# Fitting a helical minibinder to a Moraxella DUF4019 protein

An arginine on one of the target's strands offers a binder both a positive charge to pair with and a long side chain to lean against. The target is a DUF4019 domain-containing protein from an unclassified Moraxella, and the 81-residue minibinder meets it with two helices.

Target sequence: MSKLKMLVVLGCILACQSSFAKSEILLQPSNEQRQAVKSAFMSSDNAQIRTAINEARHNIETLAINASCSMGYYIQGIASIRSPNVQAQVNLWSPTNGMQYITHDKCLNVVRIGNWSMPTKNALNFNIIYESAQSGENKSTHIEMIKQDGQWLVLSHL

Starting binder: SELEEDIRFLEELLKETWKEIGKKFGRLGVAARAAFFAKNNGGDSEGYDEEVEELRAEIAFLFRVDDAAVELLAAAKEELQ

The two are predicted to dock like this:
């Protein structure tokens, strides 16, 4: 193997190590972050949807808080609210994956939680709008939750 | 009826408001990236920074419109029942 090919292989190994370490970062949310999430909820003009929001509120707060503080490729800190029907981590992407100009050392702002719909009585879909206070970059992430055994669980965050 | 017409108006307002919010977030992301690029390459980011601030204010206003419309719509629908 030529010296050039060895240097390329070594460079790839170093890059892979950096990417792997980055993917497991979960920052600790401040009290201000937690309160901002609680205040970000949009209401609905549909009574059935309002009921579902109220039932799911704690789990949606947990999702938004932890996803906004997940600086790697995938959301961390949601094992207790994750549906067993999630097939792969790619269905649970961190909102930072759409942001180029962030330092990955501050949680994202949660601007609004809304755009509610219920395809069935046991399915709640909505969006969370994340924004970097550092760069102004933003992402509207689509969430699907399903009600299983009396609990609203996260199926998708893309 | 007047109530049913109010409901139709509010439903259209919500649709239009969300469409505008989406457009402004798209523009915000573009402006924010341009500001970042200018700052990191020795350029002038002032115009982009001003656009970011203006878009944030416009988005905040549109969210207030959405909040008010949702509340009025919920009340109108309950009264119609």
């Amino acid at each position: 193997m030529s010296k050039l090919k060895m240097l390329v292989v070594l460079g790839c190994i170093l890059a892979c190590q950096s990417s792997f370490a980055k993917s497991e970062i979960l920052l600790q949310p401040s009290n201000e972050q937690r309160q901002a999430v609680k205040s970000a909820f949009m209401s609905s003009d549909n009574a059935q949807i309002r009921t579902a929001i109220n039932e799911a509120r704690h789990n949606i707060e947990t999702l938004a808080i932890n996803a906004s503080c997940s600086m790697g490729y995938y959301i961390q800190g949601i094992a207790s609210i994750r549906s067993p029907n999630v097939q792969a981590q790619v269905n649970l992407w961190s909102p930072t994956n759409g942001m180029q100009y962030i330092t990955h050392d501050k949680c994202l702002n949660v601007v609004r939680i809304g755009n509610w719909s219920m395809p069935t009585k046991n399915a709640l879909n909505f969006n969370i709008i994340y924004e970097s206070a550092q760069s102004g970059e933003n992402k509207s992430t689509h969430i699907e939750m399903i009600k299983q055994d009396g609990q609203w669980l996260v199926l998708s965050h893309l | 009826s007047e109530l049913e017409e109010d409901i139709r108006f509010l439903e259209e307002l919500l649709k239009e408001t969300w469409k505008e919010i989406g457009k402004k977030f798209g523009r915000l992301g573009v402006a924010a990236r341009a500001a970042f690029f200018a700052k990191n390459n020795g350029g002038d980011s002032e115009g982009y920074d001003e656009e970011v601030e203006e878009l944030r204010a416009e988005i905040a206003f549109l969210f207030r419109v959405d909040d008010a419309a949702v509340e009025l719509l919920a009340a109108a629908k309950e009264e119609l029942q």

All structures and changes in binding here are computed, not measured. Substitutions are always in the binder, and each mutant is compared with the reference, the best design so far.

## Mutant 1

Binder V70, on helix 2, rests against target S43 and S44. Does V70T make a better or a worse binder?

Prediction: Neither; it stays comparable, and the reference is unchanged. Threonine's contacts are uncertain, but its similar size may explain the tolerance.

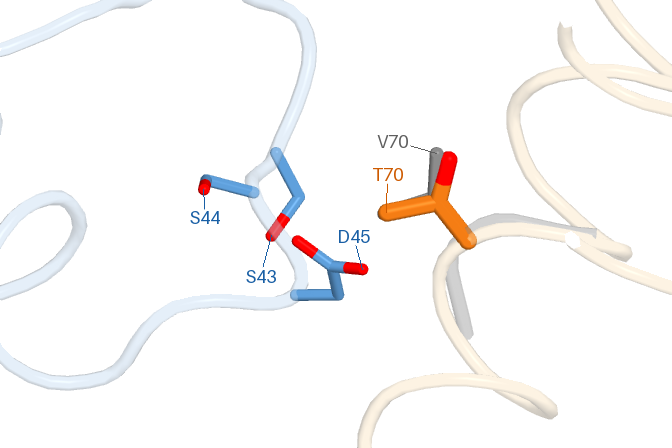
V70T beside target S43, S44 and D45, with the old side chain gray, the new one orange and target residues blue. Throughout, dashed lines are the polar contacts of just the one model drawn; a bond that most other predictions lack is treated as absent in the text.

## Mutant 2

Binder A32, on helix 1, touches target G136, and D66, on helix 2, touches target M42. How do A32E and D66A change affinity?

Prediction: They probably lower it. No reliable pose emerges. Glutamate may fit poorly where alanine sits, but either substitution could be responsible.

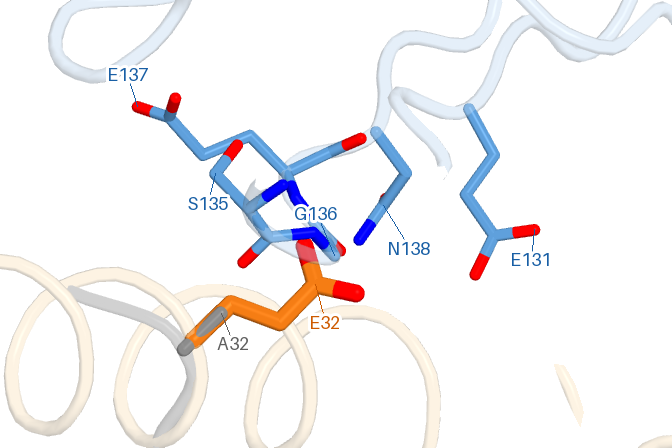
A32E overlaid on the reference pose, near target E131, G136 and E137.

## Mutant 3

Binder F25, on helix 1, contacts target I129 and N138, with a backbone hydrogen bond to the latter; L73, on helix 2, meets target D45. Would F25I with L73F bind any differently from the reference?

Prediction: Yes, more weakly. The new contacts are unresolved. Both positions stay hydrophobic, which points to shape as a possible cause.

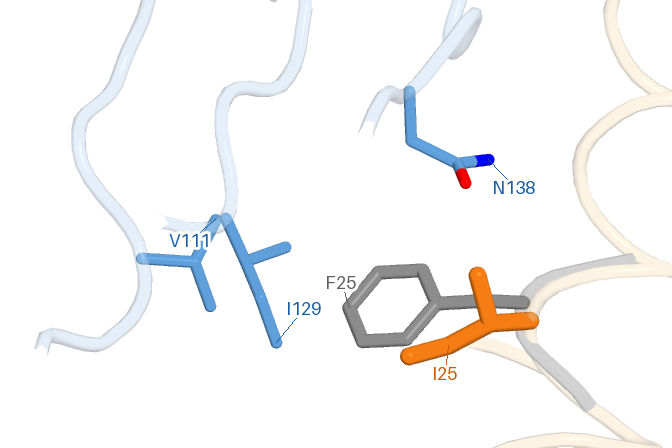
F25I overlaid on the reference pose, near target V111, I129 and N138.

## Mutant 4

On binder helix 2, D67 forms a salt bridge with target R112 and A74 touches target D45. Are D67N and A74P likely to strengthen binding?

Prediction: No, they probably weaken it. The pose is uncertain, but asparagine removes a charge and proline tends to disrupt helices, so both could contribute.

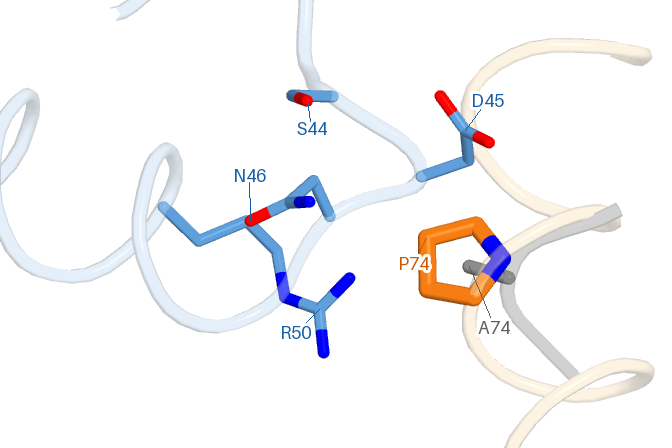
A74P overlaid on the reference pose, near target S44, D45 and R50.

## Mutant 5

Binder V70 lies against the target loop at S43 and S44. Is the binder better or worse with V70Y?

Prediction: Worse. Tyrosine cannot be placed reliably; its ring may be too large to sit so near the loop.

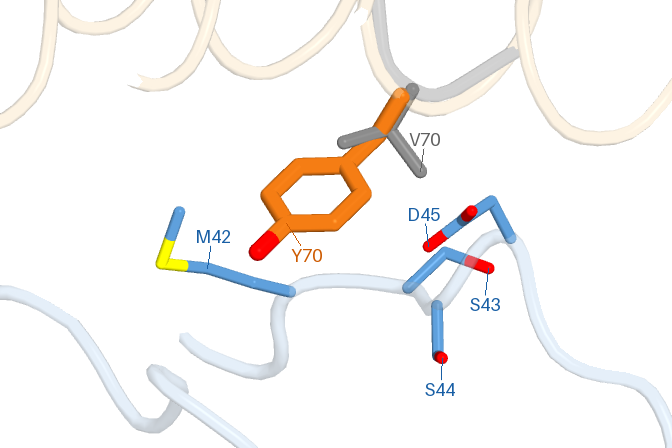
V70Y overlaid on the reference pose, beside target M42 through D45.

## Mutant 6

Binder W18, on helix 1, lies against target M42, N115 and I129. What does W18S do to affinity?

Prediction: It probably raises it greatly, and this mutant becomes the reference. Serine makes no lasting target contact, but binder R56 gains a hydrogen bond to the backbone of target A133, and binder F63 a backbone hydrogen bond to target R112. Removing bulk may let the helices settle differently.

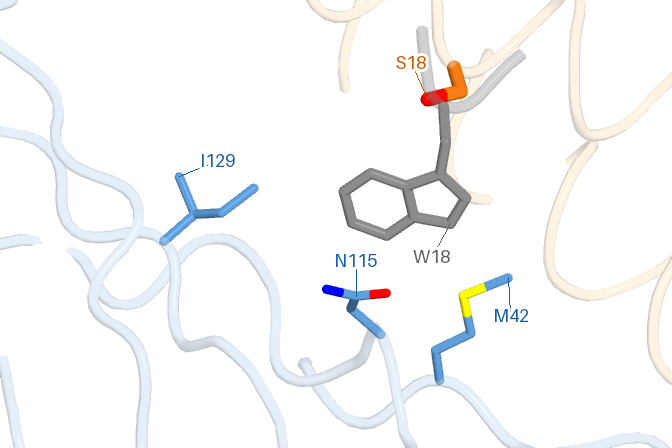
W18S with target M42, N115 and I129.

## Mutant 7

Binder V70 still touches target S43 and S44. With S18 now in the binder, would V70T alter binding?

Prediction: Yes, it binds far more weakly, with no dependable pose. The same substitution is neutral in mutant 1, and the contacts do not explain the difference.

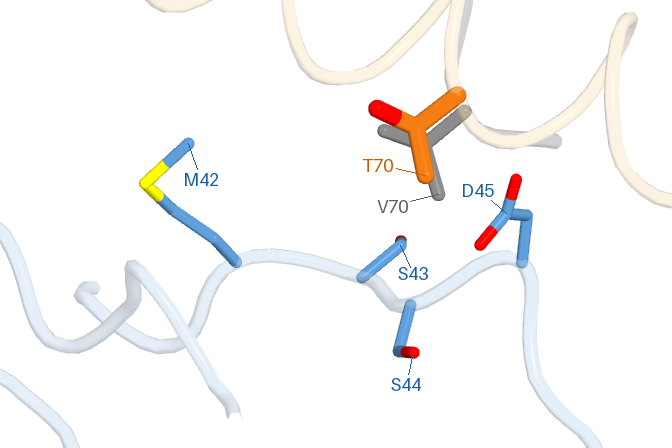
V70T beside target M42 through D45.

## Mutant 8

Binder L28 grazes target E131 and G136. Binder R56 pairs with target E131 and hydrogen-bonds to the S132 and A133 backbone, while D67 pairs with target R112. Are L28Y, R56Y and D67I likely to tighten binding?

Prediction: No, they probably weaken it greatly. The new arrangement is unclear, though giving up two salt bridges is a plausible cost.

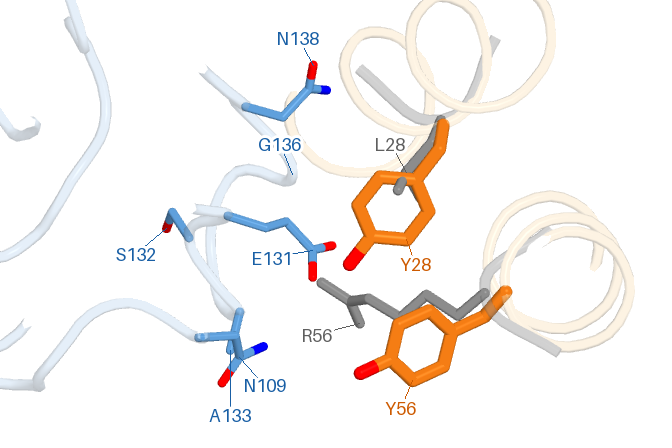
R56Y and L28Y overlaid on the reference pose, near target E131, A133 and G136.

## Mutant 9

Binder R33 leans on target Y101, F63 on target V111 and R112, and D66 on target M42. Do R33M, F63G and D66W make a better or a worse binder?

Prediction: A far worse one, without a reliable pose. Glycine may leave a hydrophobic gap and loosen helix 2, although its effect is not isolated.

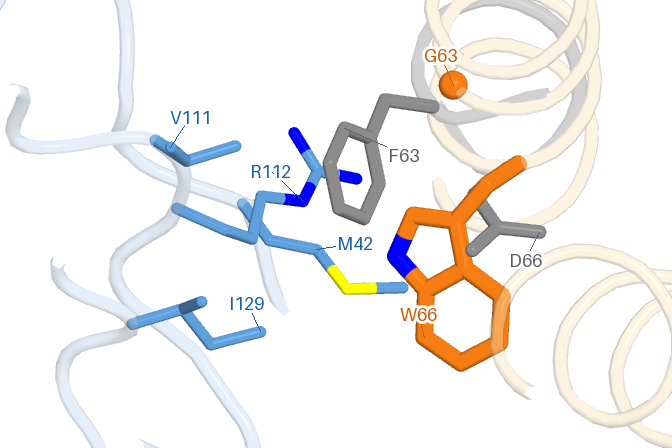
D66W and F63G overlaid on the reference pose, near target M42, V111 and R112.

## Mutant 10

Binder R56 pairs with target E131, F63 covers target V111 and R112, and V70 meets target S43 and S44. How do R56I, F63K and V70E affect affinity?

Prediction: They probably lower it sharply. The contacts are uncertain, but removing a salt bridge and adding charge at two nonpolar positions could each hurt.

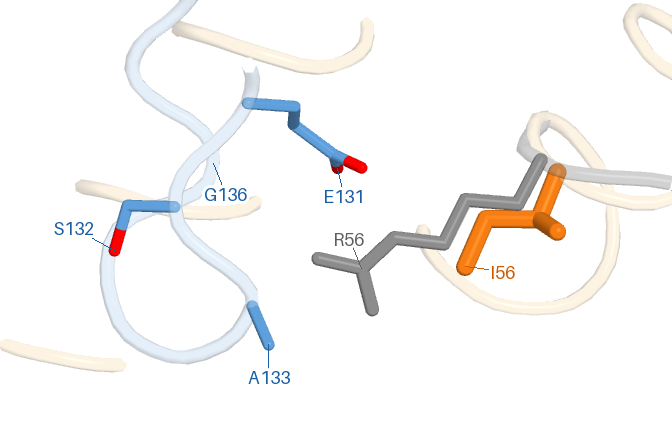
R56I overlaid on the reference pose, near target E131, S132 and A133.

## Mutant 11

Binder R33 touches target Y101, while R56 and K77 form salt bridges with target E131 and D45, respectively. Would R33M, R56N and K77Y leave binding any different?

Prediction: Yes, much weaker. No clear pose is found. Losing three positive charges may spoil the match to the target's acidic residues.

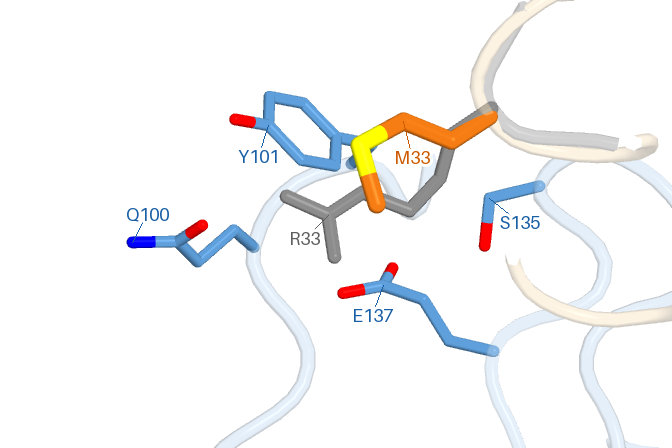
R33M overlaid on the reference pose, near target Q100, Y101 and E137.

## Mutant 12

Binder R33 contacts target Y101 and F63 contacts target V111 and R112; binder E78 has no stable partner in this reference. Should R33M, F63I and E78D strengthen binding?

Prediction: No, they probably weaken it severely. The pose is unresolved and the cause may be shared, but branched isoleucine may be a poor stand-in for a flat ring.

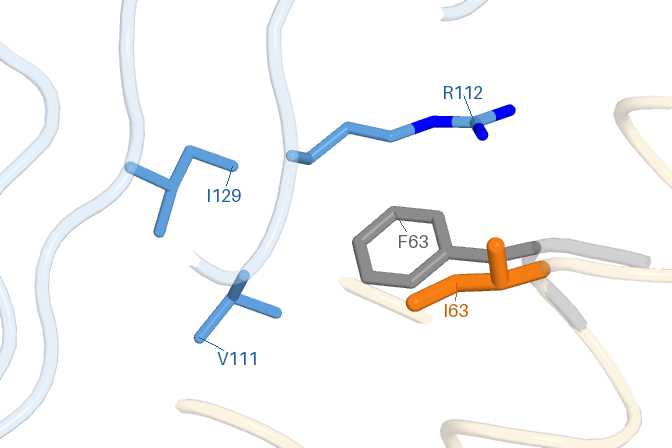
F63I overlaid on the reference pose, near target V111, R112 and I129.

## Mutant 13

Binder L28 brushes target E131 and G136, F36 rests on target Y101, and F63 on target V111 and R112. Is a binder with L28I, F36H and F63W better or worse?

Prediction: Far worse, with no trustworthy placement. Tryptophan could be too bulky for its site, or histidine too polar for packing against the tyrosine.

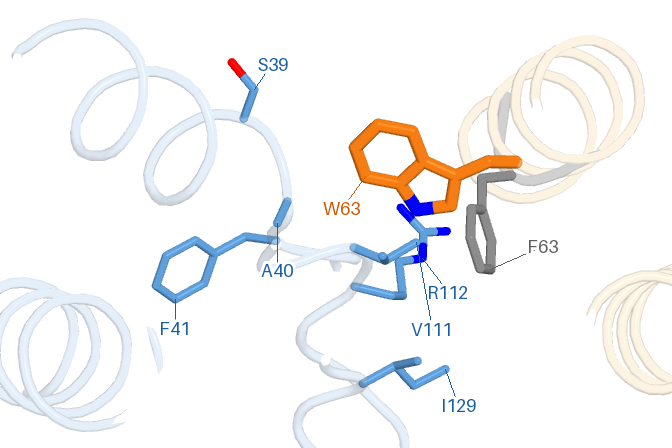
F63W overlaid on the reference pose, near target F41, V111 and R112.

## Mutant 14

Binder F25 meets target I129 and N138, while L73 and A74 both touch target D45. How does affinity respond to F25H, L73F and A74L?

Prediction: It probably falls steeply. The new contacts are unknown. Histidine may suit target I129 poorly, and two larger side chains may crowd target D45.

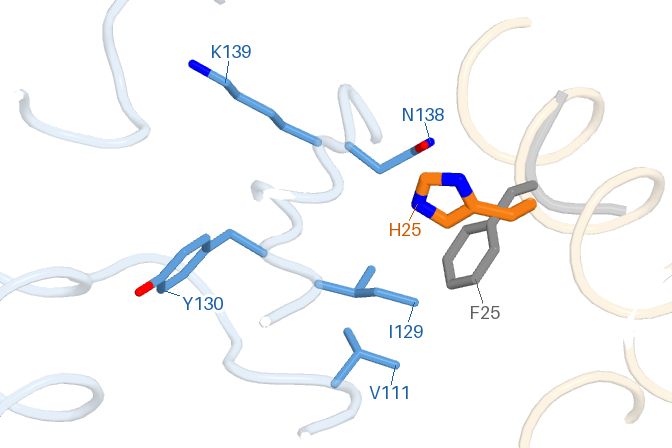
F25H overlaid on the reference pose, near target I129, N138 and K139.

## Mutant 15

Binder A32 sits against target S135 and G136. Would the A32V mutant bind any differently?

Prediction: Yes, more weakly. Valine touches the same residues, but binder R56 loses its hydrogen bond to the backbone of target A133. Extra bulk may nudge the binder away, a reading that also fits mutant 2.

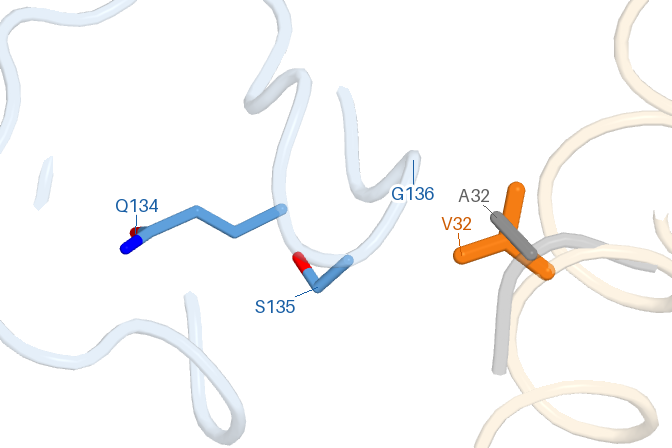
A32V with target Q134, S135 and G136.

## Mutant 16

Binder S18 has no lasting target contact, and F25 lies on target I129 and N138. Are S18W and F25V likely to strengthen binding?

Prediction: Yes, likely, and both pass into the reference. Tryptophan now contacts target R112, G114, N115 and I129, while valine meets target I129 and N138 through S140. Binder L28 gains contact with target N138, and A32 with target E137.

The improvement comes although binder E11 nears the like charge of target D45, R56 loses its bond to target A133, and D66 leaves target M42. A smaller residue at 25 may let tryptophan sit better than it does in the starting design, but neither substitution is tested alone here.

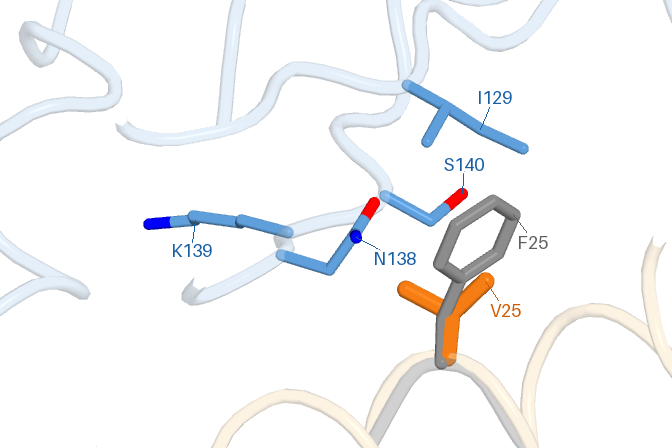
F25V with target I129 and N138 through S140, the old binder overlaid on the new pose.

## Mutant 17

G22 and G26, on binder helix 1, make no stable target contact, and V70 touches target S44. Do G22L, G26S and V70T give a better or a worse binder?

Prediction: A better one, and all three are kept. Leucine grazes target N115, N127 and S140, serine has no steady partner, and threonine meets target S44 and D45. Binder V25 loses contact with target S140. Replacing two glycines may steady the helix. V70T alone is neutral or very harmful in earlier backgrounds, so it cannot be credited.

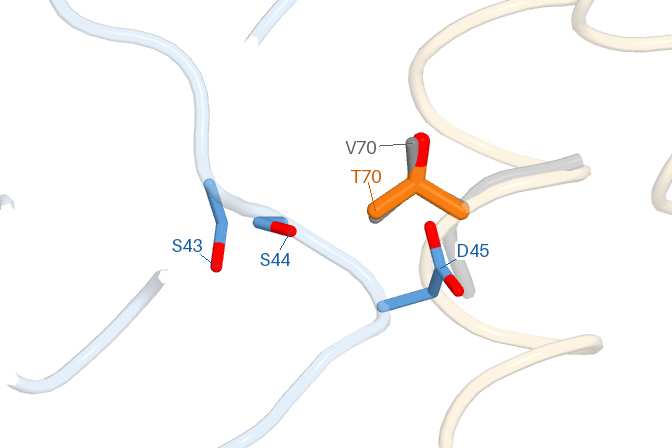
V70T with target S43, S44 and D45.

## What does this target want from a binder?

Mutant 17 is the best design overall, predicted to bind far better than the start, with a confidently modelled interface. Its net substitutions are G22L, F25V, G26S and V70T.

Final binder: SELEEDIRFLEELLKETWKEILKKVSRLGVAARAAFFAKNNGGDSEGYDEEVEELRAEIAFLFRVDDAATELLAAAKEELQ

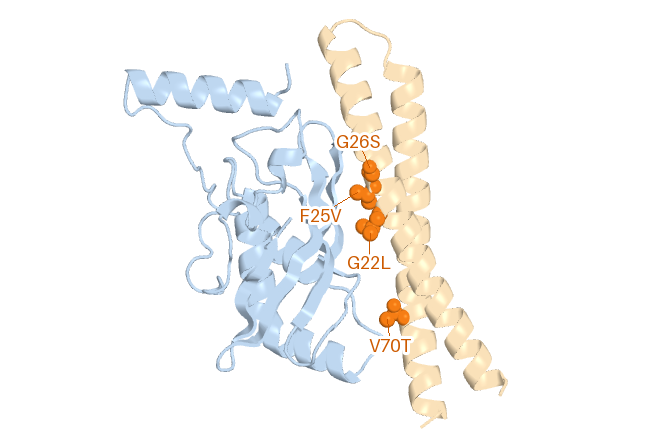
The final complex, with the target pale blue, the binder pale orange and side chains that differ from the start as orange spheres.

The predictions favor a hydrophobic center, with binder W18, V25 and F63 around target I129. Tryptophan at 18 does well alongside valine at 25, whereas serine does better alongside phenylalanine. Binder F36 and F37 add aromatic packing against target Y101.

Around that center, they favor complementary charges: binder R33 with target E137, R56 with target E131, D66 and D67 with target R112, and K77 with target D45. These residues and F63 are only ever changed in combinations, so their individual importance is inferred.

Close approaches appear to favor modest side chains: alanine at binder 32 and 74, and valine or, depending on the background, threonine at 70. The predictions argue against adding bulk there, putting proline in helix 2, replacing F63 or stripping away the salt bridges.